The target is signal peptidase I from Eubacteriales.

Target sequence: MNTSIAEYLKENGRITYSNVGVSMMPLLRQGKDLFTIEKNDGTRYKRGDVVLFARGKDKYVLHRIIKVLPDEYVILGDNCVNPERGIKDSDIHGKMISFVRNGKEHSIREKRYRFYTAFILFTNPVRVFFKKIRSRIKRLLKKILKRK

Starting minibinder sequence: PTDEEIEAMLGRFADFVAKTILPEAEGLDDPVSAELFQNGKNYLNLYASMLKAGPRTKKAYMAALVFHTMGITKLYEEFKALQAQ

Here is the predicted structure of the unmutated complex.
Amino acid sequence: MNTSIAEYLKENGRITYSNVGVSMMPLLRQGKDLFTIEKNDGTRYKRGDVVLFARGKDKYVLHRIIKVLPDEYVILGDNCVNPERGIKDSDIHGKMISFVRNGKEHSIREKRYRFYTAFILFTNPVRVFFKKIRSRIKRLLKKILKRK
Amino acid sequence: PTDEEIEAMLGRFADFVAKTILPEAEGLDDPVSAELFQNGKNYLNLYASMLKAGPRTKKAYMAALVFHTMGITKLYEEFKALQAQ
């Protein structure tokens, strides 16, 4: 694709795109919901911001900043268990400012969204713990069944 | 171009996706064909959502759909080039 998401965002200031993954569930459902990204205005991002960043060549990821450090960010998708460290300002192309869910447009300034963000940030450790435990139980059960 | 002209183009592209792109790419396992098929399906779902949306939200769907037509067109050209080999 000659026109990348990053180039489009740079030229137009904003891009509206459809989420094709499950990493930002339950907020953004695959193939149903939209998000609008606004390009960086030169200020640093904050904890809780949902950002579009590059993970190598032509791979773009939309995840939430869970920690701000002097020279990097730590990010984690709302439905993910493994944080990514070492994300620099130069890796981030912009942040989500609005989304469309159930056919209705919502701003990141809305109280419901701000509460959802706080809830996700507060509960991330517990959520990650239980998902890892469930995965281990499933693997153990598969091994037990295979022995027989 | 007016919003009406854009919507008409998106509809013609939806017909092209449904009647040509998806049938040609269906069932093929190579990465380009699989990506084209998935992107085509996503386009049709978004187009249907645009038709149901209220006036303000409809513009958001239209913007997303315009961007997706560019990507699908490029994928389709790549798909056709591979078939010609």

All structures and binding effects described here are computed estimates that would need confirming by experiment.

## Candidate 1: A64E

Suppose the binder takes A64E in helix 3, where alanine's contacts are unknown because the starting design has no reliable placement on the target. Would that be an upgrade?

No, it is a predicted downgrade, and the starting design stays. This variant cannot be placed reliably either, so no contacts explain the result.

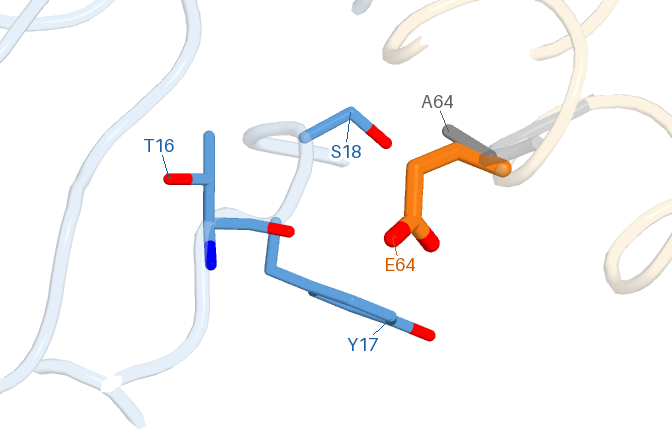
A64E near target T16, Y17 and S18, with the old binder laid onto the new pose (old side chain gray, new orange, target residues blue). Throughout, dashed lines are the polar contacts of just the one model drawn; the description keeps to bonds found in a majority of the models.

## Candidate 2: A60L

Binder A60, also in helix 3, likewise has no contacts that can be assigned. What word describes the predicted effect of A60L on binding?

Improvement, and a large one, making this the best design so far. The binder now settles into a defined position, with L60 against target T16 and E105. Leucine's larger nonpolar side chain probably fills space that alanine cannot reach.

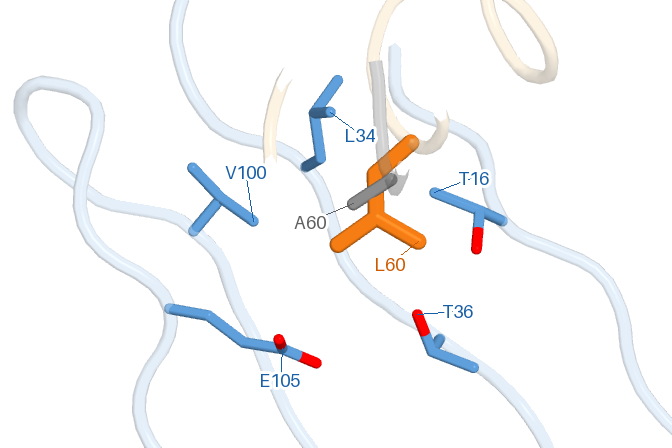
A60L among target T16, L34, T36, V100 and E105.

## Candidate 3: A63Q

Binder A63 in helix 3 only grazes target T16. How does A63Q affect recognition of the target?

Predicted recognition improves, and Q63 is kept. It rests against target Y8 and T16, hydrogen bonding to Y8 and to the T16 backbone. Glutamine's reach and amide group seem well suited to these polar partners. In binder helix 2, Q38 and N42 also gain contact with target Q30, with N42 forming a hydrogen bond.

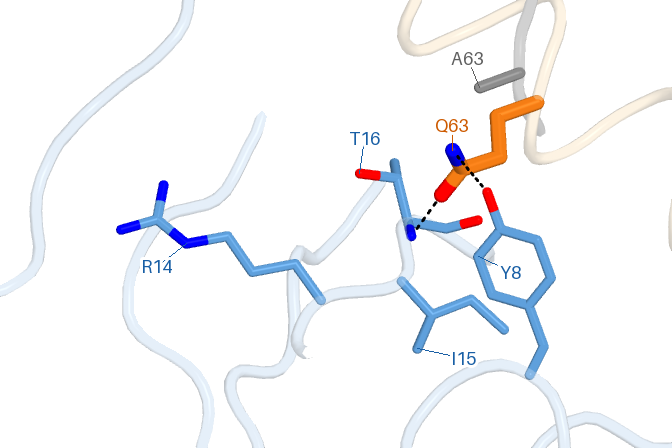
A63Q beside target Y8, R14, I15 and T16.

## Candidate 4: N45L+A64L

Binder N45 in helix 2 brushes target G31, while binder A64 lies against target Y17. Would swapping in N45L+A64L be an upgrade?

No, it is a steep downgrade in predicted binding, and both are dropped. The binder loses its reliable placement. Leucine may be too bulky at position 64, which would fit the decline with glutamate, but N45L could also be responsible.

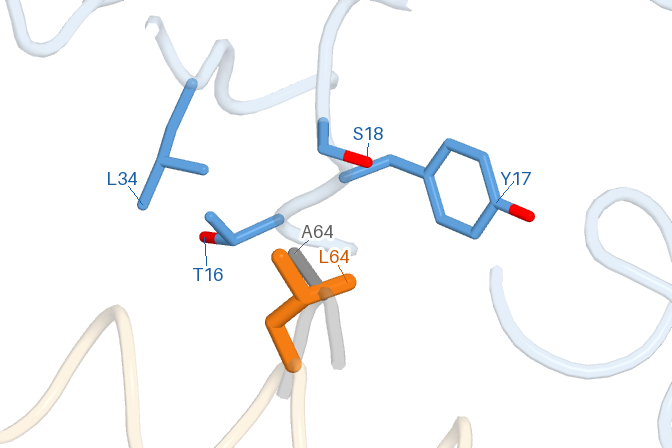
A64L with target T16, Y17, S18 and L34.

## Candidate 5: Q38H+R56Q+K74N

Binder Q38 touches target Q30. In binder helix 3, R56 has no steady partner and K74 forms a salt bridge with target D58. What is predicted for Q38H+R56Q+K74N?

Decline, so none is kept. H38 hydrogen bonds to the backbone of target V20, while Q56 and N74 make no lasting contact. Binder L46 shifts from target G31 to L34, and binder Q63 loses target Y8. Losing the salt bridge and the Y8 contacts may outweigh the new bond, though no single replacement can be blamed.

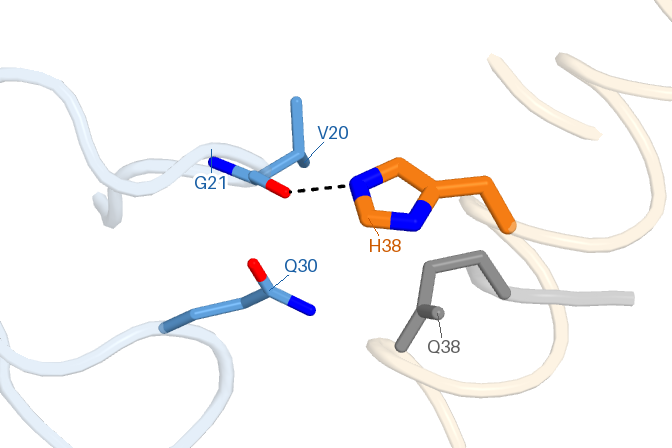
Q38H near target V20, G21 and Q30.

## Candidate 6: E77R

Binder E77 in helix 3 makes no sustained contact with the target. What does the charge reversal E77R do to recognition?

Predicted recognition looks essentially the same, and the best design so far keeps E77. Arginine finds no partner either, suggesting that this position is too far from the target for its charge to matter much.

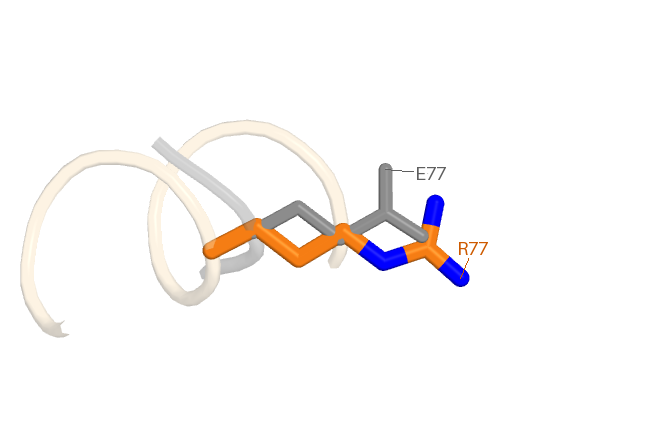
E77R, with no target residue close enough to draw.

## Candidate 7: L46F+T57R

Binder L46 in helix 2 sits against target G31 and K32, and binder T57 in helix 3 skims target G103 and E105. Suppose L46F+T57R goes in. Is that a step up?

No, predicted binding takes a large step down, and the pair is discarded. No dependable bound arrangement remains. Both replacements add bulk, so crowding is plausible, but their effects cannot be separated.

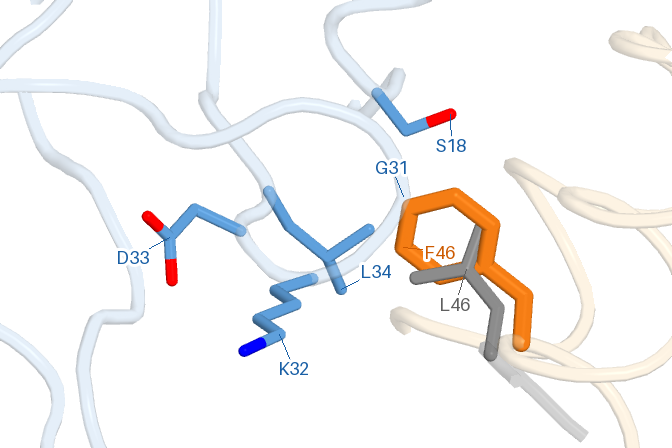
L46F beside target S18, G31, K32, D33 and L34.

## Candidate 8: T57I+G71D

Binder T57 still skims target G103 and E105, while G71, farther along helix 3, has no regular partner. Which word sums up the prediction for T57I+G71D?

Improvement, and both carry forward. I57 packs against target V100, and D71 hydrogen bonds to target Y17. Binder H68 also bonds to Y17, and binder R56 gains a salt bridge with target E105, while binder L60 and M70 lose target E105 and T3, respectively. Isoleucine plausibly suits the nonpolar valine, and aspartate the tyrosine hydroxyl, but either or both could account for the gain.

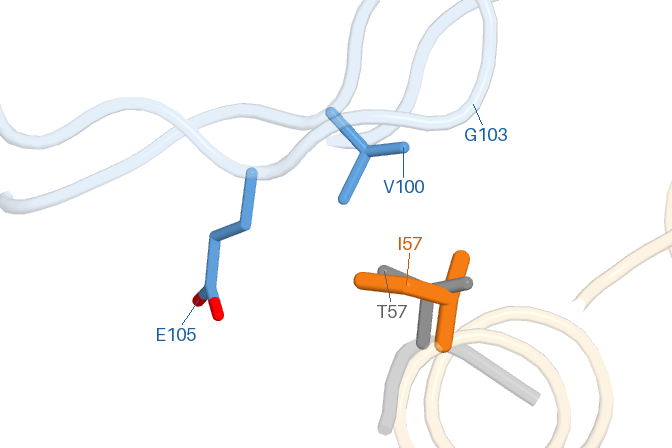
T57I near target V100, G103 and E105.

## Candidate 9: N42M

Binder N42 hydrogen bonds to target Q30 and nestles against Q30 and G31 in a target loop. How does recognition respond to N42M?

It is predicted to suffer, so N42 stays. Methionine touches target V20 and G31 but gives up the hydrogen bond, and binder Q38 also moves from Q30 to V20. The new packing apparently cannot make up for the polar link to Q30.

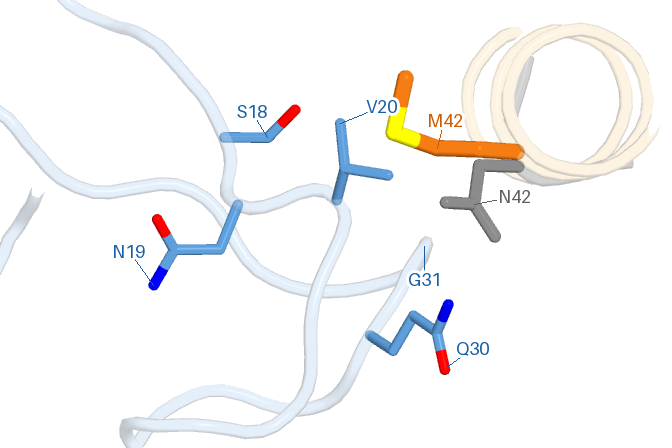
N42M among target S18, N19, V20, Q30 and G31.

## Candidate 10: Y61I+K74T

In binder helix 3, Y61 leans on target L34, and K74 now has no steady partner. Would Y61I+K74T upgrade binding?

No, the prediction is a major downgrade, and neither is retained. I61 still touches L34, and T74 remains unengaged. Binder N42 trades its hydrogen bond to target Q30 for one to the target V20 backbone. Loss of the aromatic ring is a plausible cause, though this pair alone cannot establish that.

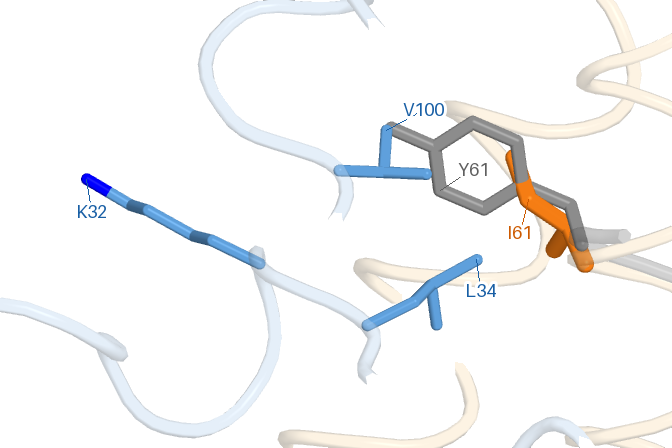
Y61I from the paired replacement, with target K32, L34 and V100.

## Candidate 11: Y61I

Take Y61I alone, again replacing the binder tyrosine that leans on target L34. What is the predicted consequence?

Decline, and a severe one, so Y61 stays. This replacement is therefore enough to do the damage without K74T. Isoleucine still meets L34, so the contacts do not explain the loss. Tyrosine's broad ring may cover this surface in a way that a shorter, branched side chain cannot.

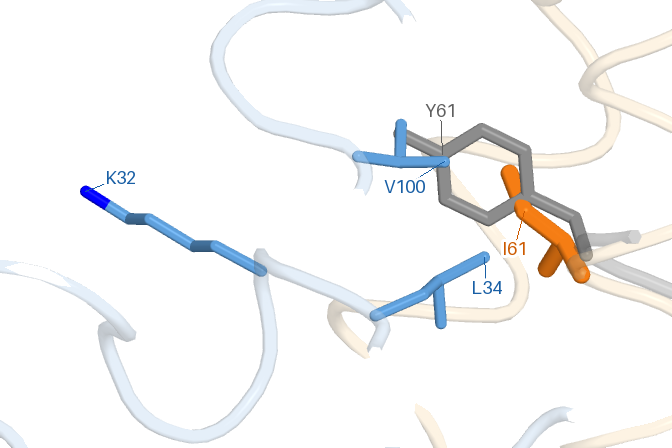
Y61I alone, with target K32, L34 and V100.

## Candidate 12: L10I+N39Q+S49R

Binder L10 in helix 1 and S49 in helix 2 lack steady target contacts, while N39 in helix 2 touches target V20. What happens to recognition with L10I+N39Q+S49R?

Modelled recognition improves, and all three join the best design so far. I10 has no target partner, Q39 keeps V20, and R49 lies against target K32, despite the nearby positive charges of target R29 and K32. Binder Y61 gains a hydrogen bond to the K32 backbone. The added packing and bond may outweigh the repulsion, but no replacement can be credited individually.

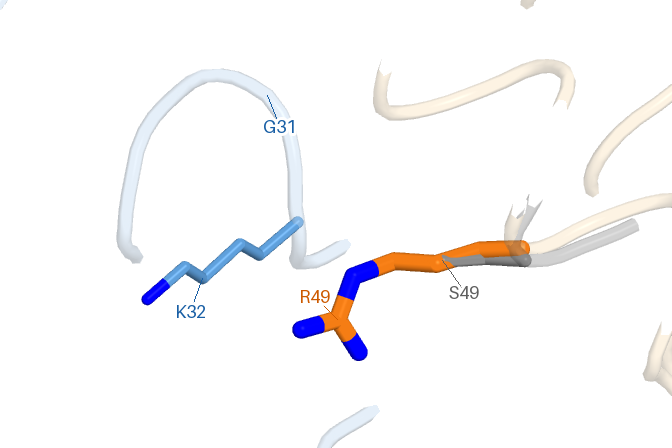
S49R next to target G31 and K32.

## Candidate 13: L46I

Imagine making L46I where the binder's leucine meets target G31 and K32. Is that an upgrade?

No, it is a computed downgrade, and L46 remains. Isoleucine keeps G31 but loses K32. Binder I57 also loses target V100, and binder Y61 its bond to the K32 backbone. Leucine and isoleucine are the same size, so shape probably matters here, with branching nearer the backbone altering how the helix sits.

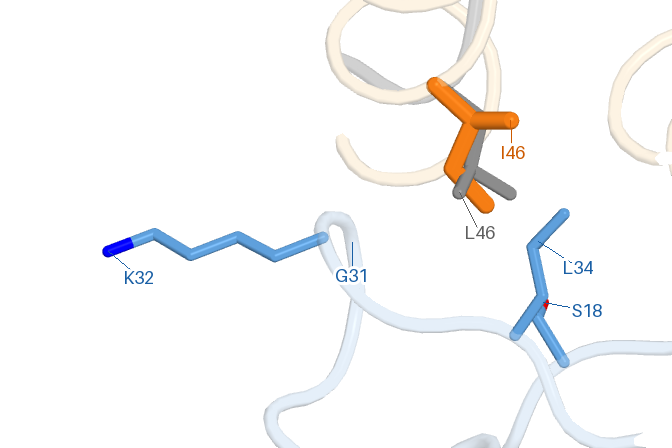
L46I with target S18, G31, K32 and L34.

## Candidate 14: H68S

Binder H68 in helix 3 now rests on target Y17 and hydrogen bonds to target S18. What verdict captures the expected effect of H68S?

Decline, so H68 is retained. Serine holds no steady contact. Binder Q39 loses target V20 and binder Y61 its bond to target K32, although binder D71 picks up target M1. Serine can form hydrogen bonds but is probably too short to reach histidine's partners.

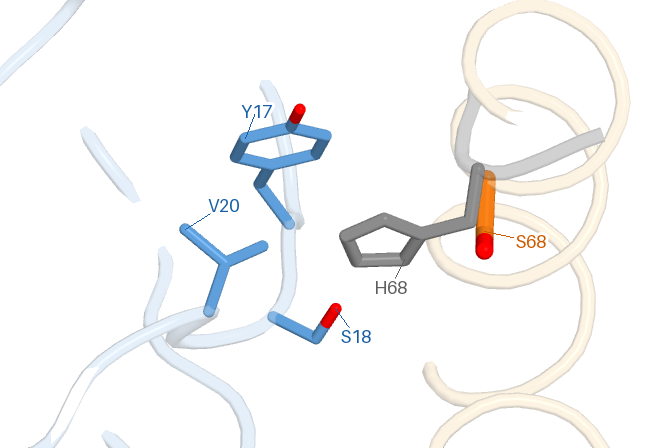
H68S near target Y17, S18 and V20.

## Candidate 15: H68G

H68G removes the same binder side chain, with its contacts to target Y17 and S18, altogether. How does recognition fare?

Recognition suffers in the prediction, and histidine again stays. Glycine makes no lasting target contact. It may also loosen the helix, but the decline with serine suggests a shared cause in the loss of histidine's packing and hydrogen bond.

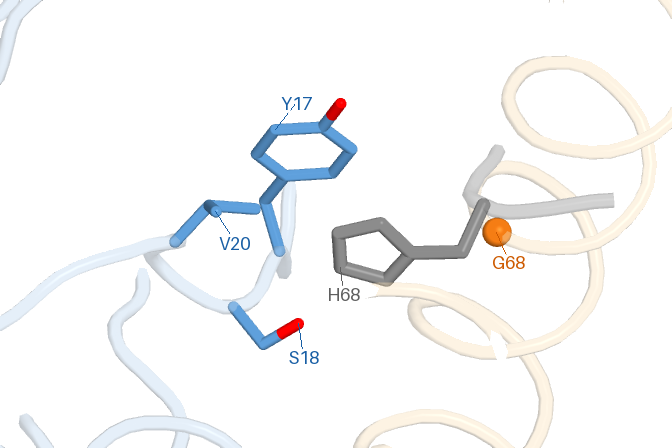
H68G near target Y17, S18 and V20.

## Candidate 16: I57N+Y61L+K74Y

Binder I57 touches target V100 and E105, binder Y61 engages target L34 and the K32 backbone, and binder K74 has no regular partner. Would I57N+Y61L+K74Y be a step up?

No, predicted binding falls sharply, and none is adopted. The binder can no longer be placed with confidence. Removing the tyrosine echoes Y61I, and a polar asparagine beside V100 may add to the cost, but the individual contributions are unresolved.

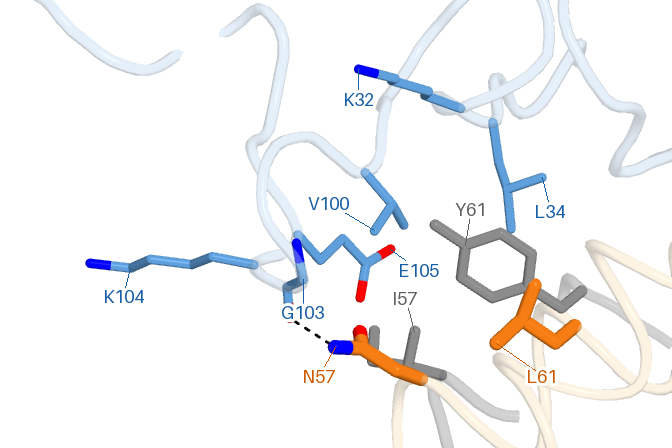
I57N+Y61L with target K32, L34, V100, G103, K104 and E105.

## Candidate 17: R56M+K74E

Binder R56 forms a salt bridge with target E105, while binder K74 remains unengaged. Which word fits the predicted effect of R56M+K74E?

Decline, by a wide margin, so both are left out. No reliable placement survives. Methionine cannot form the salt bridge, and glutamate might be repelled by target D58, the earlier partner of K74. Either could contribute.

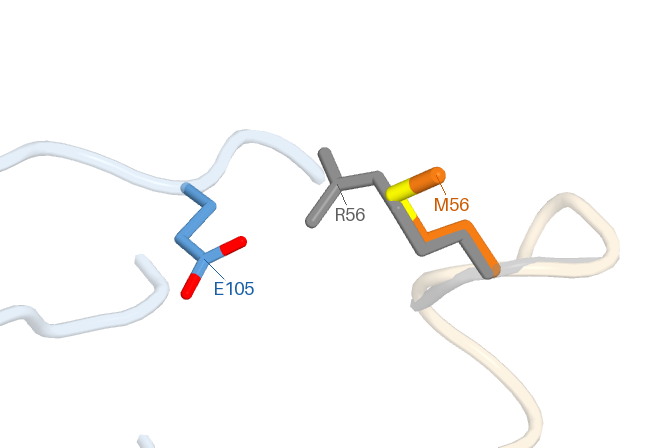
R56M near target E105, with the variant laid onto the earlier design's pose.

## What the predictions favor

The best design overall is candidate 12, which carries L10I+N39Q+S49R+T57I+A60L+A63Q+G71D relative to the start. It has a confidently modelled interface and is predicted to bind far better than the starting design.

Final sequence: PTDEEIEAMIGRFADFVAKTILPEAEGLDDPVSAELFQQGKNYLNLYARMLKAGPRIKKLYMQALVFHTMDITKLYEEFKALQAQ

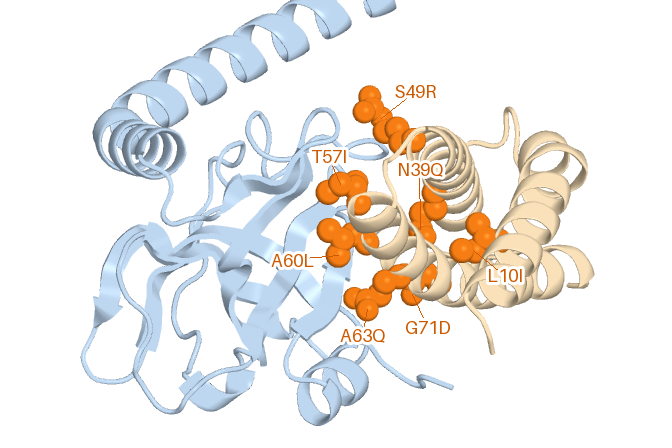
The whole final complex, with the target pale blue, the binder pale orange and side chains that differ from the start as orange spheres.

The predictions favor a binder whose helix 3 covers the target's strands with nonpolar and aromatic side chains: leucine at 60 against target T16, tyrosine at 61 against L34 and, less certainly, isoleucine at 57 against V100. Binder F67, never varied, lies against target I5, Y8, I15 and Y17. Polar side chains with enough reach complete this face, especially glutamine at 63 for target Y8 and T16, and histidine at 68 for Y17 and S18. Support for binder R56 opposite target E105, and binder D71 opposite target Y17, comes only from combined replacements.

On helix 2, the predictions favor asparagine at 42 and leucine at 46 against the target's Q30 to K32 loop, and they accommodate arginine at 49 despite the neighboring positive charges. They argue against trading the ring at 61 for an aliphatic side chain, shrinking residue 68, reshaping residue 46 or giving up the hydrogen bond at 42. More tentatively, they favor keeping position 64 small where it meets target Y17.